# Nanobody swaps against a Syntrophothermus Se/S carrier-like protein

The target was the putative Se/S carrier protein-like domain-containing protein from Syntrophothermus.

Target sequence: MEEVDWYVLFPNHHEGLRLYRKLQVHGISCTIAPTPRAVSCCCGISLVVPAEAVDEVKAVAETVQVKVEGIVPVAKRKQWKYRSS

Starting nanobody, numbered sequentially: QVQLQESGGGLVQAGGSLRLSCAASGSISSLNILGWYRQAPGKQRELVAVIVRGALDYADSVKGRFTISRDNAKNTVYLQMDSLRPEDTAVYYCNAYRFRGGSQQYWGQGTQVTVSS

All structures and effects reported here came from computational prediction, not from measurement.

## CDR loops facing the target's helices

Step 1 made the swap Gln104His in the nanobody's CDR3, where glutamine had no persistent contact with the target. Predicted affinity was essentially unchanged. Histidine found no partner either, and the starting design remained the current lead.

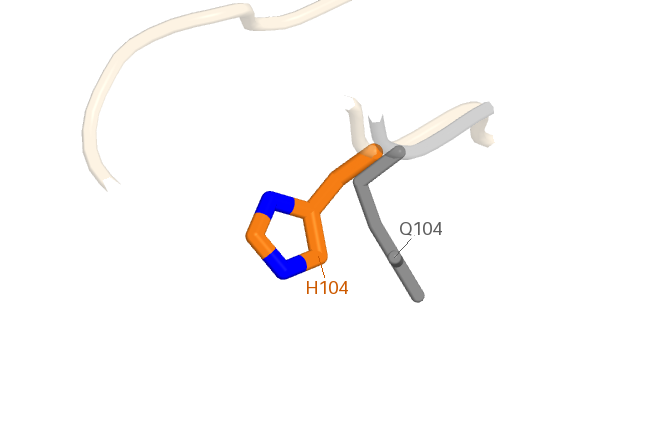
Gln104His, with no target residue near enough to draw; close-ups show old side chains in gray, new ones in orange and target residues in blue. The close-ups each come from a single predicted structure, whose polar contacts are dashed; the text counts only contacts that most of the models share.

Step 2 combined Ile33Val in CDR1 with Arg53Phe and Ala55Asn in CDR2. Ile33 had rested on the target's Ala59 and Val60, and Ala55 had lain against its His26, making a backbone hydrogen bond. Arg53 had touched the target's Ile28, hydrogen-bonded to the Gly27 backbone and formed a salt bridge with Glu56. Predicted affinity fell sharply. No reliable binding pose emerged, and the loss could not be assigned to one swap.

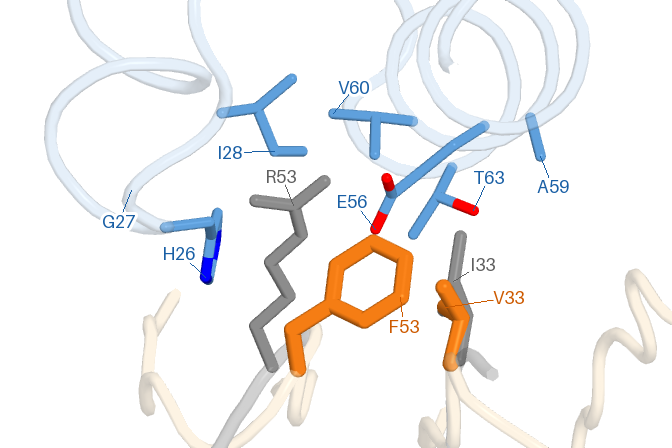
Arg53Phe and Ile33Val, overlaid on the earlier pose, near target Gly27, Glu56, Ala59 and Val60.

Step 3 tested Arg53Lys alone, keeping a positive charge where arginine had met the target's Gly27, Ile28 and Glu56. The swap was predicted to destabilize the complex severely. The pose was uncertain, but charge alone seemed insufficient: lysine lacks the broad guanidinium group that can donate hydrogen bonds in several directions.

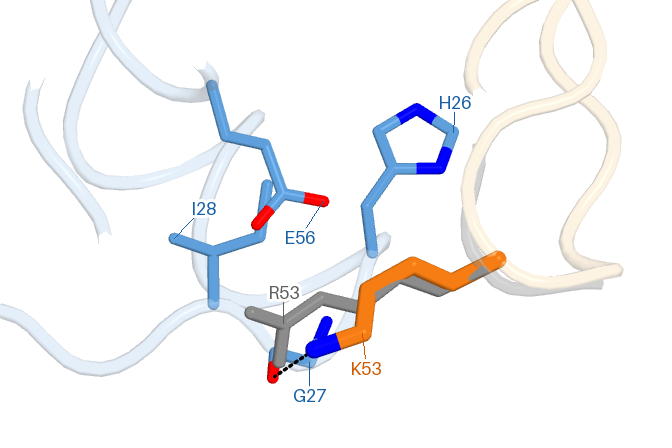
Arg53Lys beside target His26, Gly27, Ile28 and Glu56.

Step 4, Arg53Val, put a short hydrophobic side chain in place of the same link between the target's Gly27 and Glu56. It underperformed badly in silico. The variant could not be placed reliably, plausibly because valine offers neither the reach nor the polar groups.

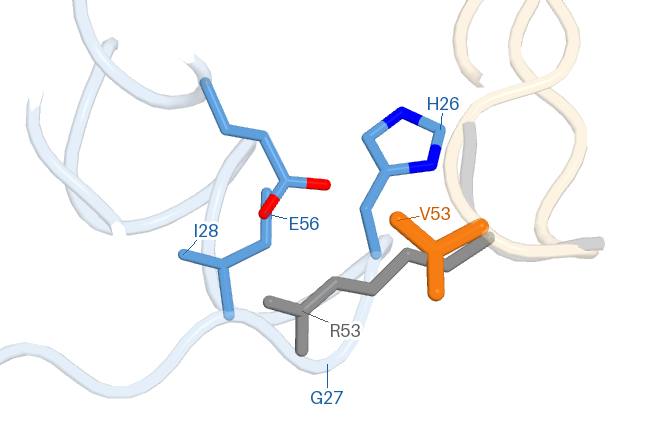
Arg53Val, overlaid on the earlier pose, near target Gly27, Ile28 and Glu56.

Step 5 brought Tyr97Lys, Arg100Ser and Ser103Ile into CDR3. Tyr97 had contacted the target's Ala59 and hydrogen-bonded to Glu62, Arg100 had no regular partner, and Ser103 had only grazed the target's Asp55. Predicted affinity increased, and this variant became the current lead. Lys97 lay along the target's Ala59 and Glu62 and hydrogen-bonded to Thr63, while Ile103 covered its Asp55, Lys58 and Ala59. Ser100 made no lasting contact. Fuller coverage of the helix and a positive charge near acidic residues may have helped, though no swap was tested separately.

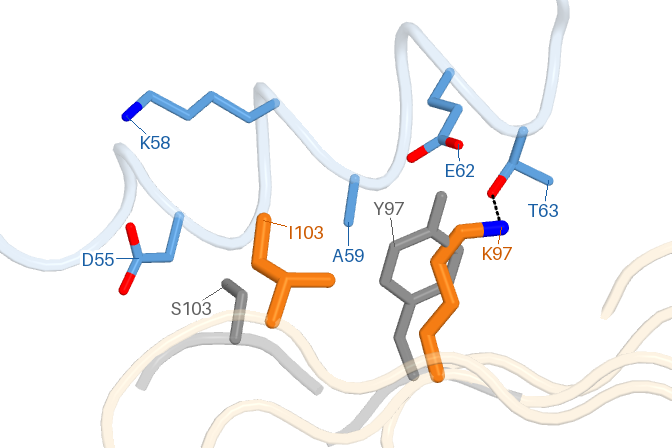
Tyr97Lys and Ser103Ile with target Asp55, Lys58, Ala59, Glu62 and Thr63.

## CDR2 and the surface around the target's His26

Step 6 tried Arg53Lys on the new lead, where arginine still engaged the target's Gly27, Ile28 and Glu56. Predicted affinity was much lower. Lysine merely leaned on Glu56, without the salt bridge, the hydrogen bond or the Ile28 contact, again suggesting that geometry mattered. An added contact between nanobody Phe99 and target Asp55 did not compensate.

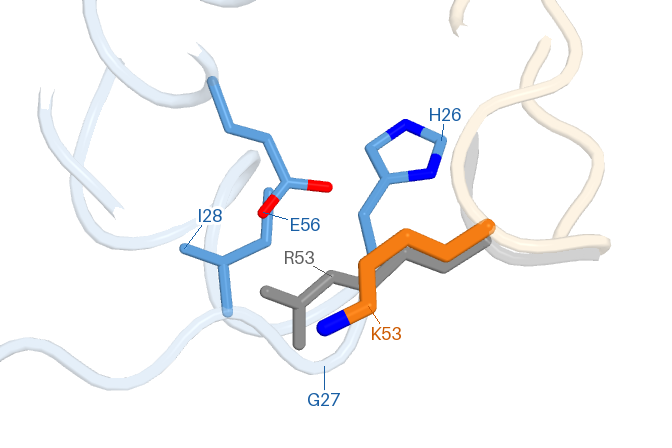
Arg53Lys with target Gly27, Ile28 and Glu56.

Step 7 joined Val50Glu, Ala55Gly and Asp57Lys. Val50 had sat against the target's Thr63 and Ala55 against His26, while Asp57 had touched Val25 and formed a salt bridge with Lys22. The set was predicted to destabilize the complex greatly, and no dependable pose resulted. Repulsion from the target's Lys22 or burial of the new glutamate could each have contributed.

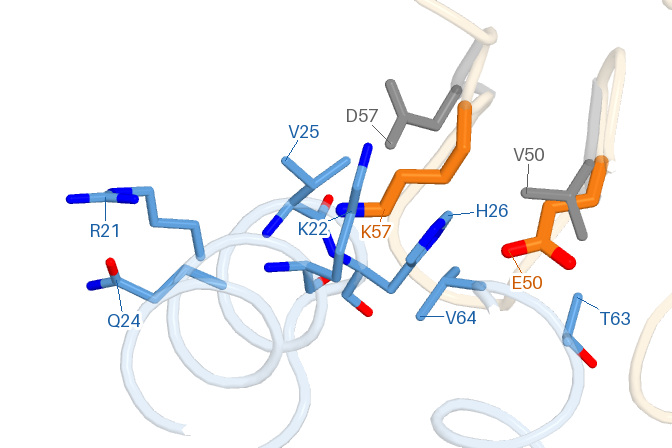
Asp57Lys and Val50Glu, overlaid on the earlier pose, near target Lys22, Val25 and Thr63.

Step 8, Arg53Tyr, offered an aromatic ring to the target's Gly27, Ile28 and Glu56 in place of arginine. Predicted affinity dropped steeply. The binding mode was unresolved; presumably a rigid, neutral phenol could not reproduce arginine's polar contacts.

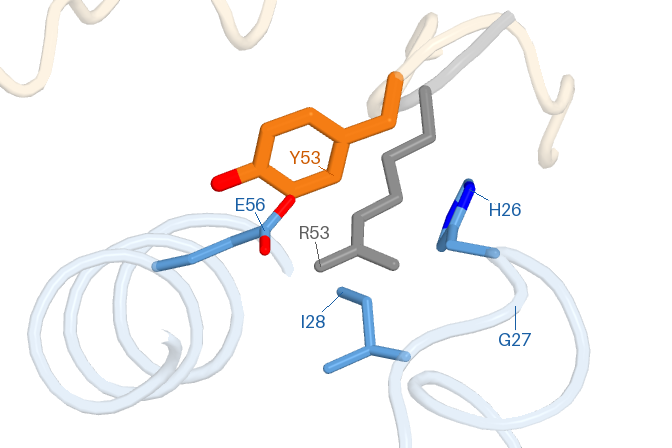
Arg53Tyr, overlaid on the earlier pose, near target Gly27, Ile28 and Glu56.

In step 9, Arg53Asn replaced those same contacts' donor with a small amide. The variant fell far short of the current lead in silico. Asparagine hydrogen-bonded to the target's Glu56 and His26 backbone, but nanobody Ala55 lost its own bond to His26. Neutral hydrogen bonds apparently could not substitute for the salt bridge and the longer reach.

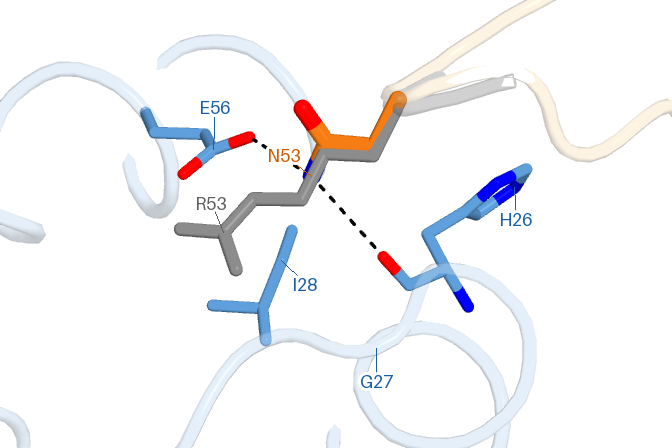
Arg53Asn with target His26, Gly27, Ile28 and Glu56.

Step 10 grouped Arg53Lys, Tyr58Ile and Phe99Gln. Alongside arginine's usual contacts, Tyr58 had brushed the target's Lys22, and Phe99 had covered Glu56 and Ala59. Predicted affinity was far lower, with no trustworthy pose. Arg53Lys had done similar damage alone, so little could be inferred about its companions.

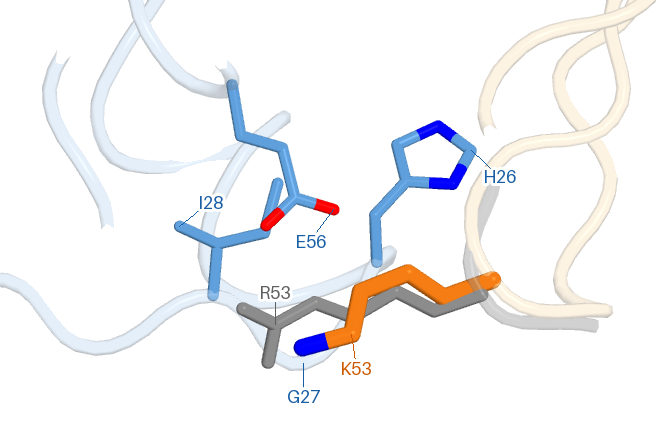
Arg53Lys near target His26, Gly27, Ile28 and Glu56.

Step 11 changed only nanobody Tyr58, marginally in contact with the target's Lys22, through Tyr58Val. Predicted affinity stayed about level, and the swap was not kept. Valine made no sustained contact, suggesting that the ring had contributed little.

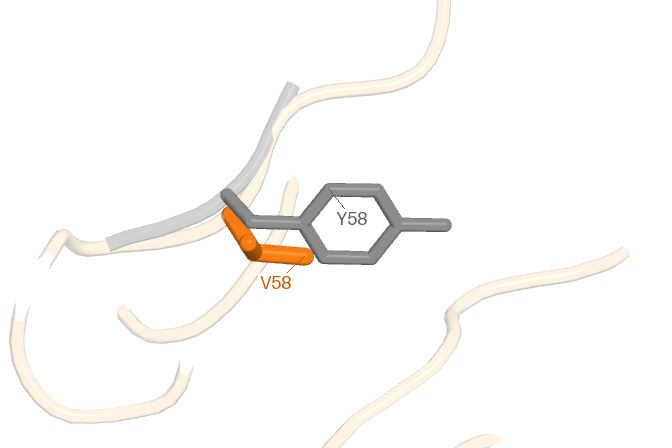
Tyr58Val, with no target residue close enough to draw.

## CDR3 along the target's Asp55 to Glu62

Step 12 was Gln105Ser, at a position that had only skimmed the target's Glu62. It outperformed the current lead in silico and was carried forward. Serine had no stable target contact, and nanobody Lys97 lost its contact with Glu62 in this model, so the contacts did not explain the gain.

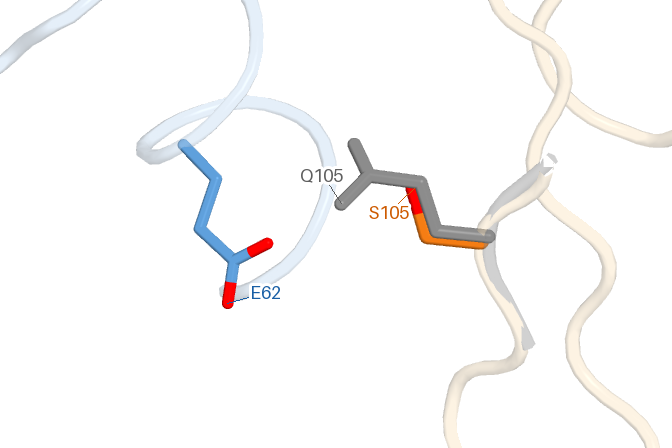
Gln105Ser near target Glu62.

Step 13, Phe99Leu, replaced a ring that had lain across the target's Asp55, Glu56 and Ala59. The swap was predicted to stabilize the complex and joined the current lead. Leucine kept the Asp55 and Glu56 contacts but not the one with Ala59. A smaller aliphatic side chain may have fitted this stretch of helix more comfortably.

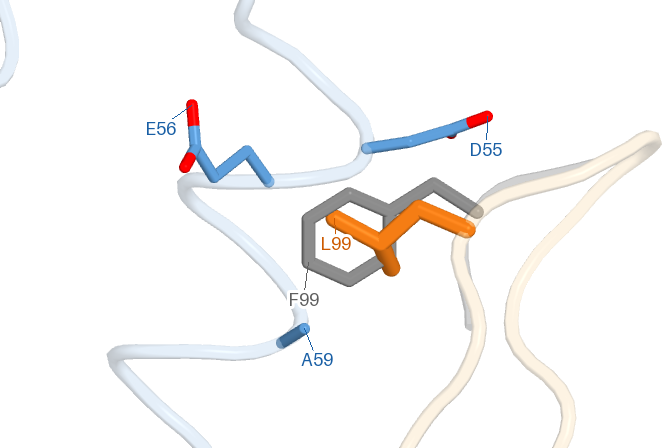
Phe99Leu with target Asp55, Glu56 and Ala59.

## The CDR loops around the target's Glu56 and Val60

Step 14 applied Arg53Asn to the updated lead, in which arginine retained its contacts with the target's Gly27, Ile28 and Glu56. Predicted affinity decreased. Asparagine again hydrogen-bonded to the target's Glu56 and His26 backbone, while nanobody Val52 lost touch with target Val60. The penalty was milder than before, but the missing salt bridge remained a likely cause.

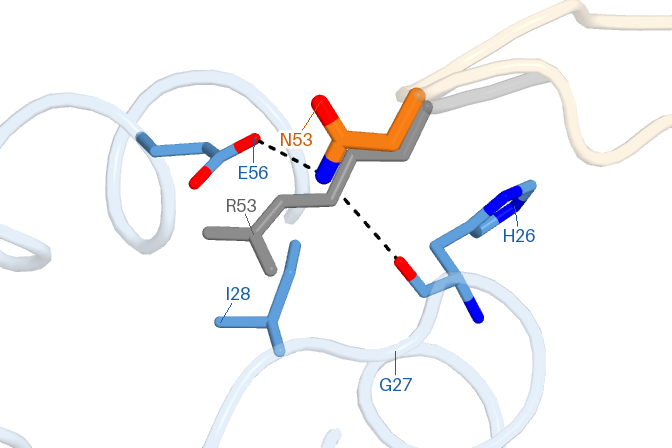
Arg53Asn beside target His26, Gly27, Ile28 and Glu56.

Step 15, Ile33Phe, enlarged the CDR1 residue nestled against the target's Ala59, Val60 and Thr63. A large fall in predicted affinity followed. No credible pose was found, perhaps because the ring was too bulky for this close fit.

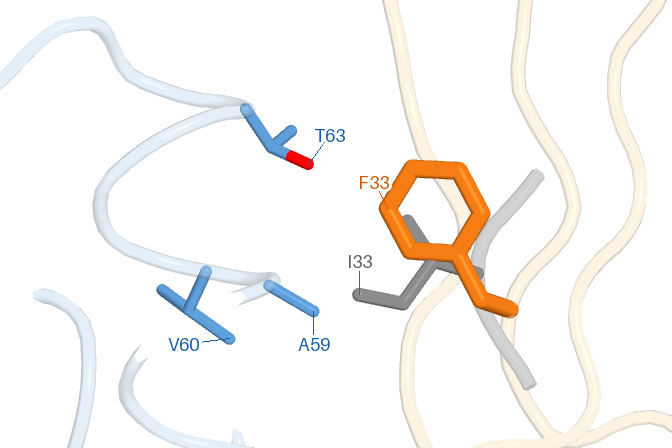
Ile33Phe near target Ala59, Val60 and Thr63.

Step 16 combined Ile33Val, Leu99Ala and Gly102Glu. Ile33 had met the target's Ala59, Val60 and Thr63, Leu99 its Asp55 and Glu56, and Gly102 had just reached Asp55. The variant underperformed in silico. Val33 retained only Thr63, Ala99 only Asp55, and Glu102 had no consistent partner. Nanobody Gly101 gained a backbone hydrogen bond to target Asp55, but framework residues Arg45 and Leu47 lost theirs to Gln65. Thinner packing was a plausible cause, although the swaps were not separated.

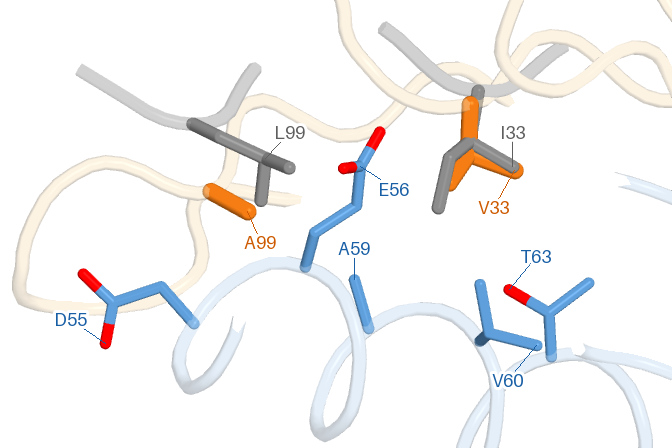
Ile33Val and Leu99Ala with target Asp55, Glu56, Ala59, Val60 and Thr63.

Step 17 made Val52Phe, Leu56Ile and Ile103Ser. Val52 had contacted the target's His26 and Val60, with a backbone hydrogen bond to His26. Leu56 had lightly touched the target's Val25 and His26, and Ile103 had covered Asp55, Lys58 and Ala59. Predicted affinity was much lower. Phe52 additionally reached the target's Ile28 and Glu56, Ile56 only grazed Val25, and Ser103 lost contact. Nanobody Arg53 gained contacts with target His26, but Ala55 lost its hydrogen bond there and Ile33 pulled away from Val60 and Thr63. Crowding by the ring, loss of Ile103, or both may have been responsible.

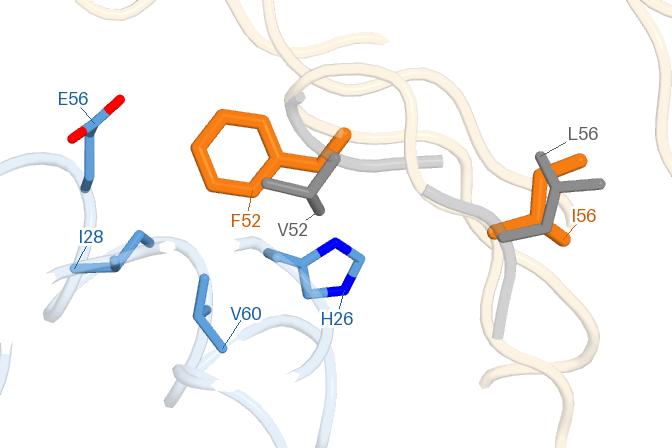
Val52Phe and Leu56Ile with target His26, Ile28, Glu56 and Val60.

## The whole interface

The best design was the lead from step 13, carrying Tyr97Lys, Phe99Leu, Arg100Ser, Ser103Ile and Gln105Ser. Its predicted affinity was far higher than the starting design's, and its interface was modelled with confidence.

Final sequence: QVQLQESGGGLVQAGGSLRLSCAASGSISSLNILGWYRQAPGKQRELVAVIVRGALDYADSVKGRFTISRDNAKNTVYLQMDSLRPEDTAVYYCNAKRLSGGIQSYWGQGTQVTVSS

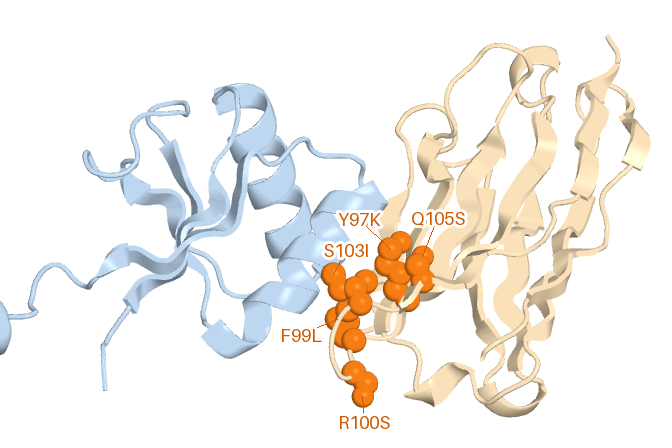
The final complex, with the target in pale blue, the nanobody in pale orange and the changed side chains as orange spheres.

The predictions favored arginine at nanobody position 53, spanning the target's Gly27 backbone, Ile28 and Glu56; every replacement tried lowered predicted affinity. They also favored medium aliphatic side chains along the target's helix: Ile33 at Ala59, Val60 and Thr63, Leu99 at Asp55 and Glu56, and Ile103 at Asp55, Lys58 and Ala59. Support for Ile103, and for Lys97 near the target's Glu62 and Thr63, came only from combined swaps.

The favored design kept compact Val50 against the target's Thr63, small Val52 and Ala55 against His26, and acidic Asp57 opposite Lys22. Framework Tyr37, Arg45 and Leu47, never varied, held the target's Thr63 to Gln65. At the nanobody's rim, positions 58 and 104 tolerated the swaps tried, and serine was preferred at 105 for no clear reason. The predictions argued against replacing Arg53 or putting a ring at position 33 and, less certainly, against bulk at 52, new or reversed charges at 50 and 57, and very small side chains at 99 and 103.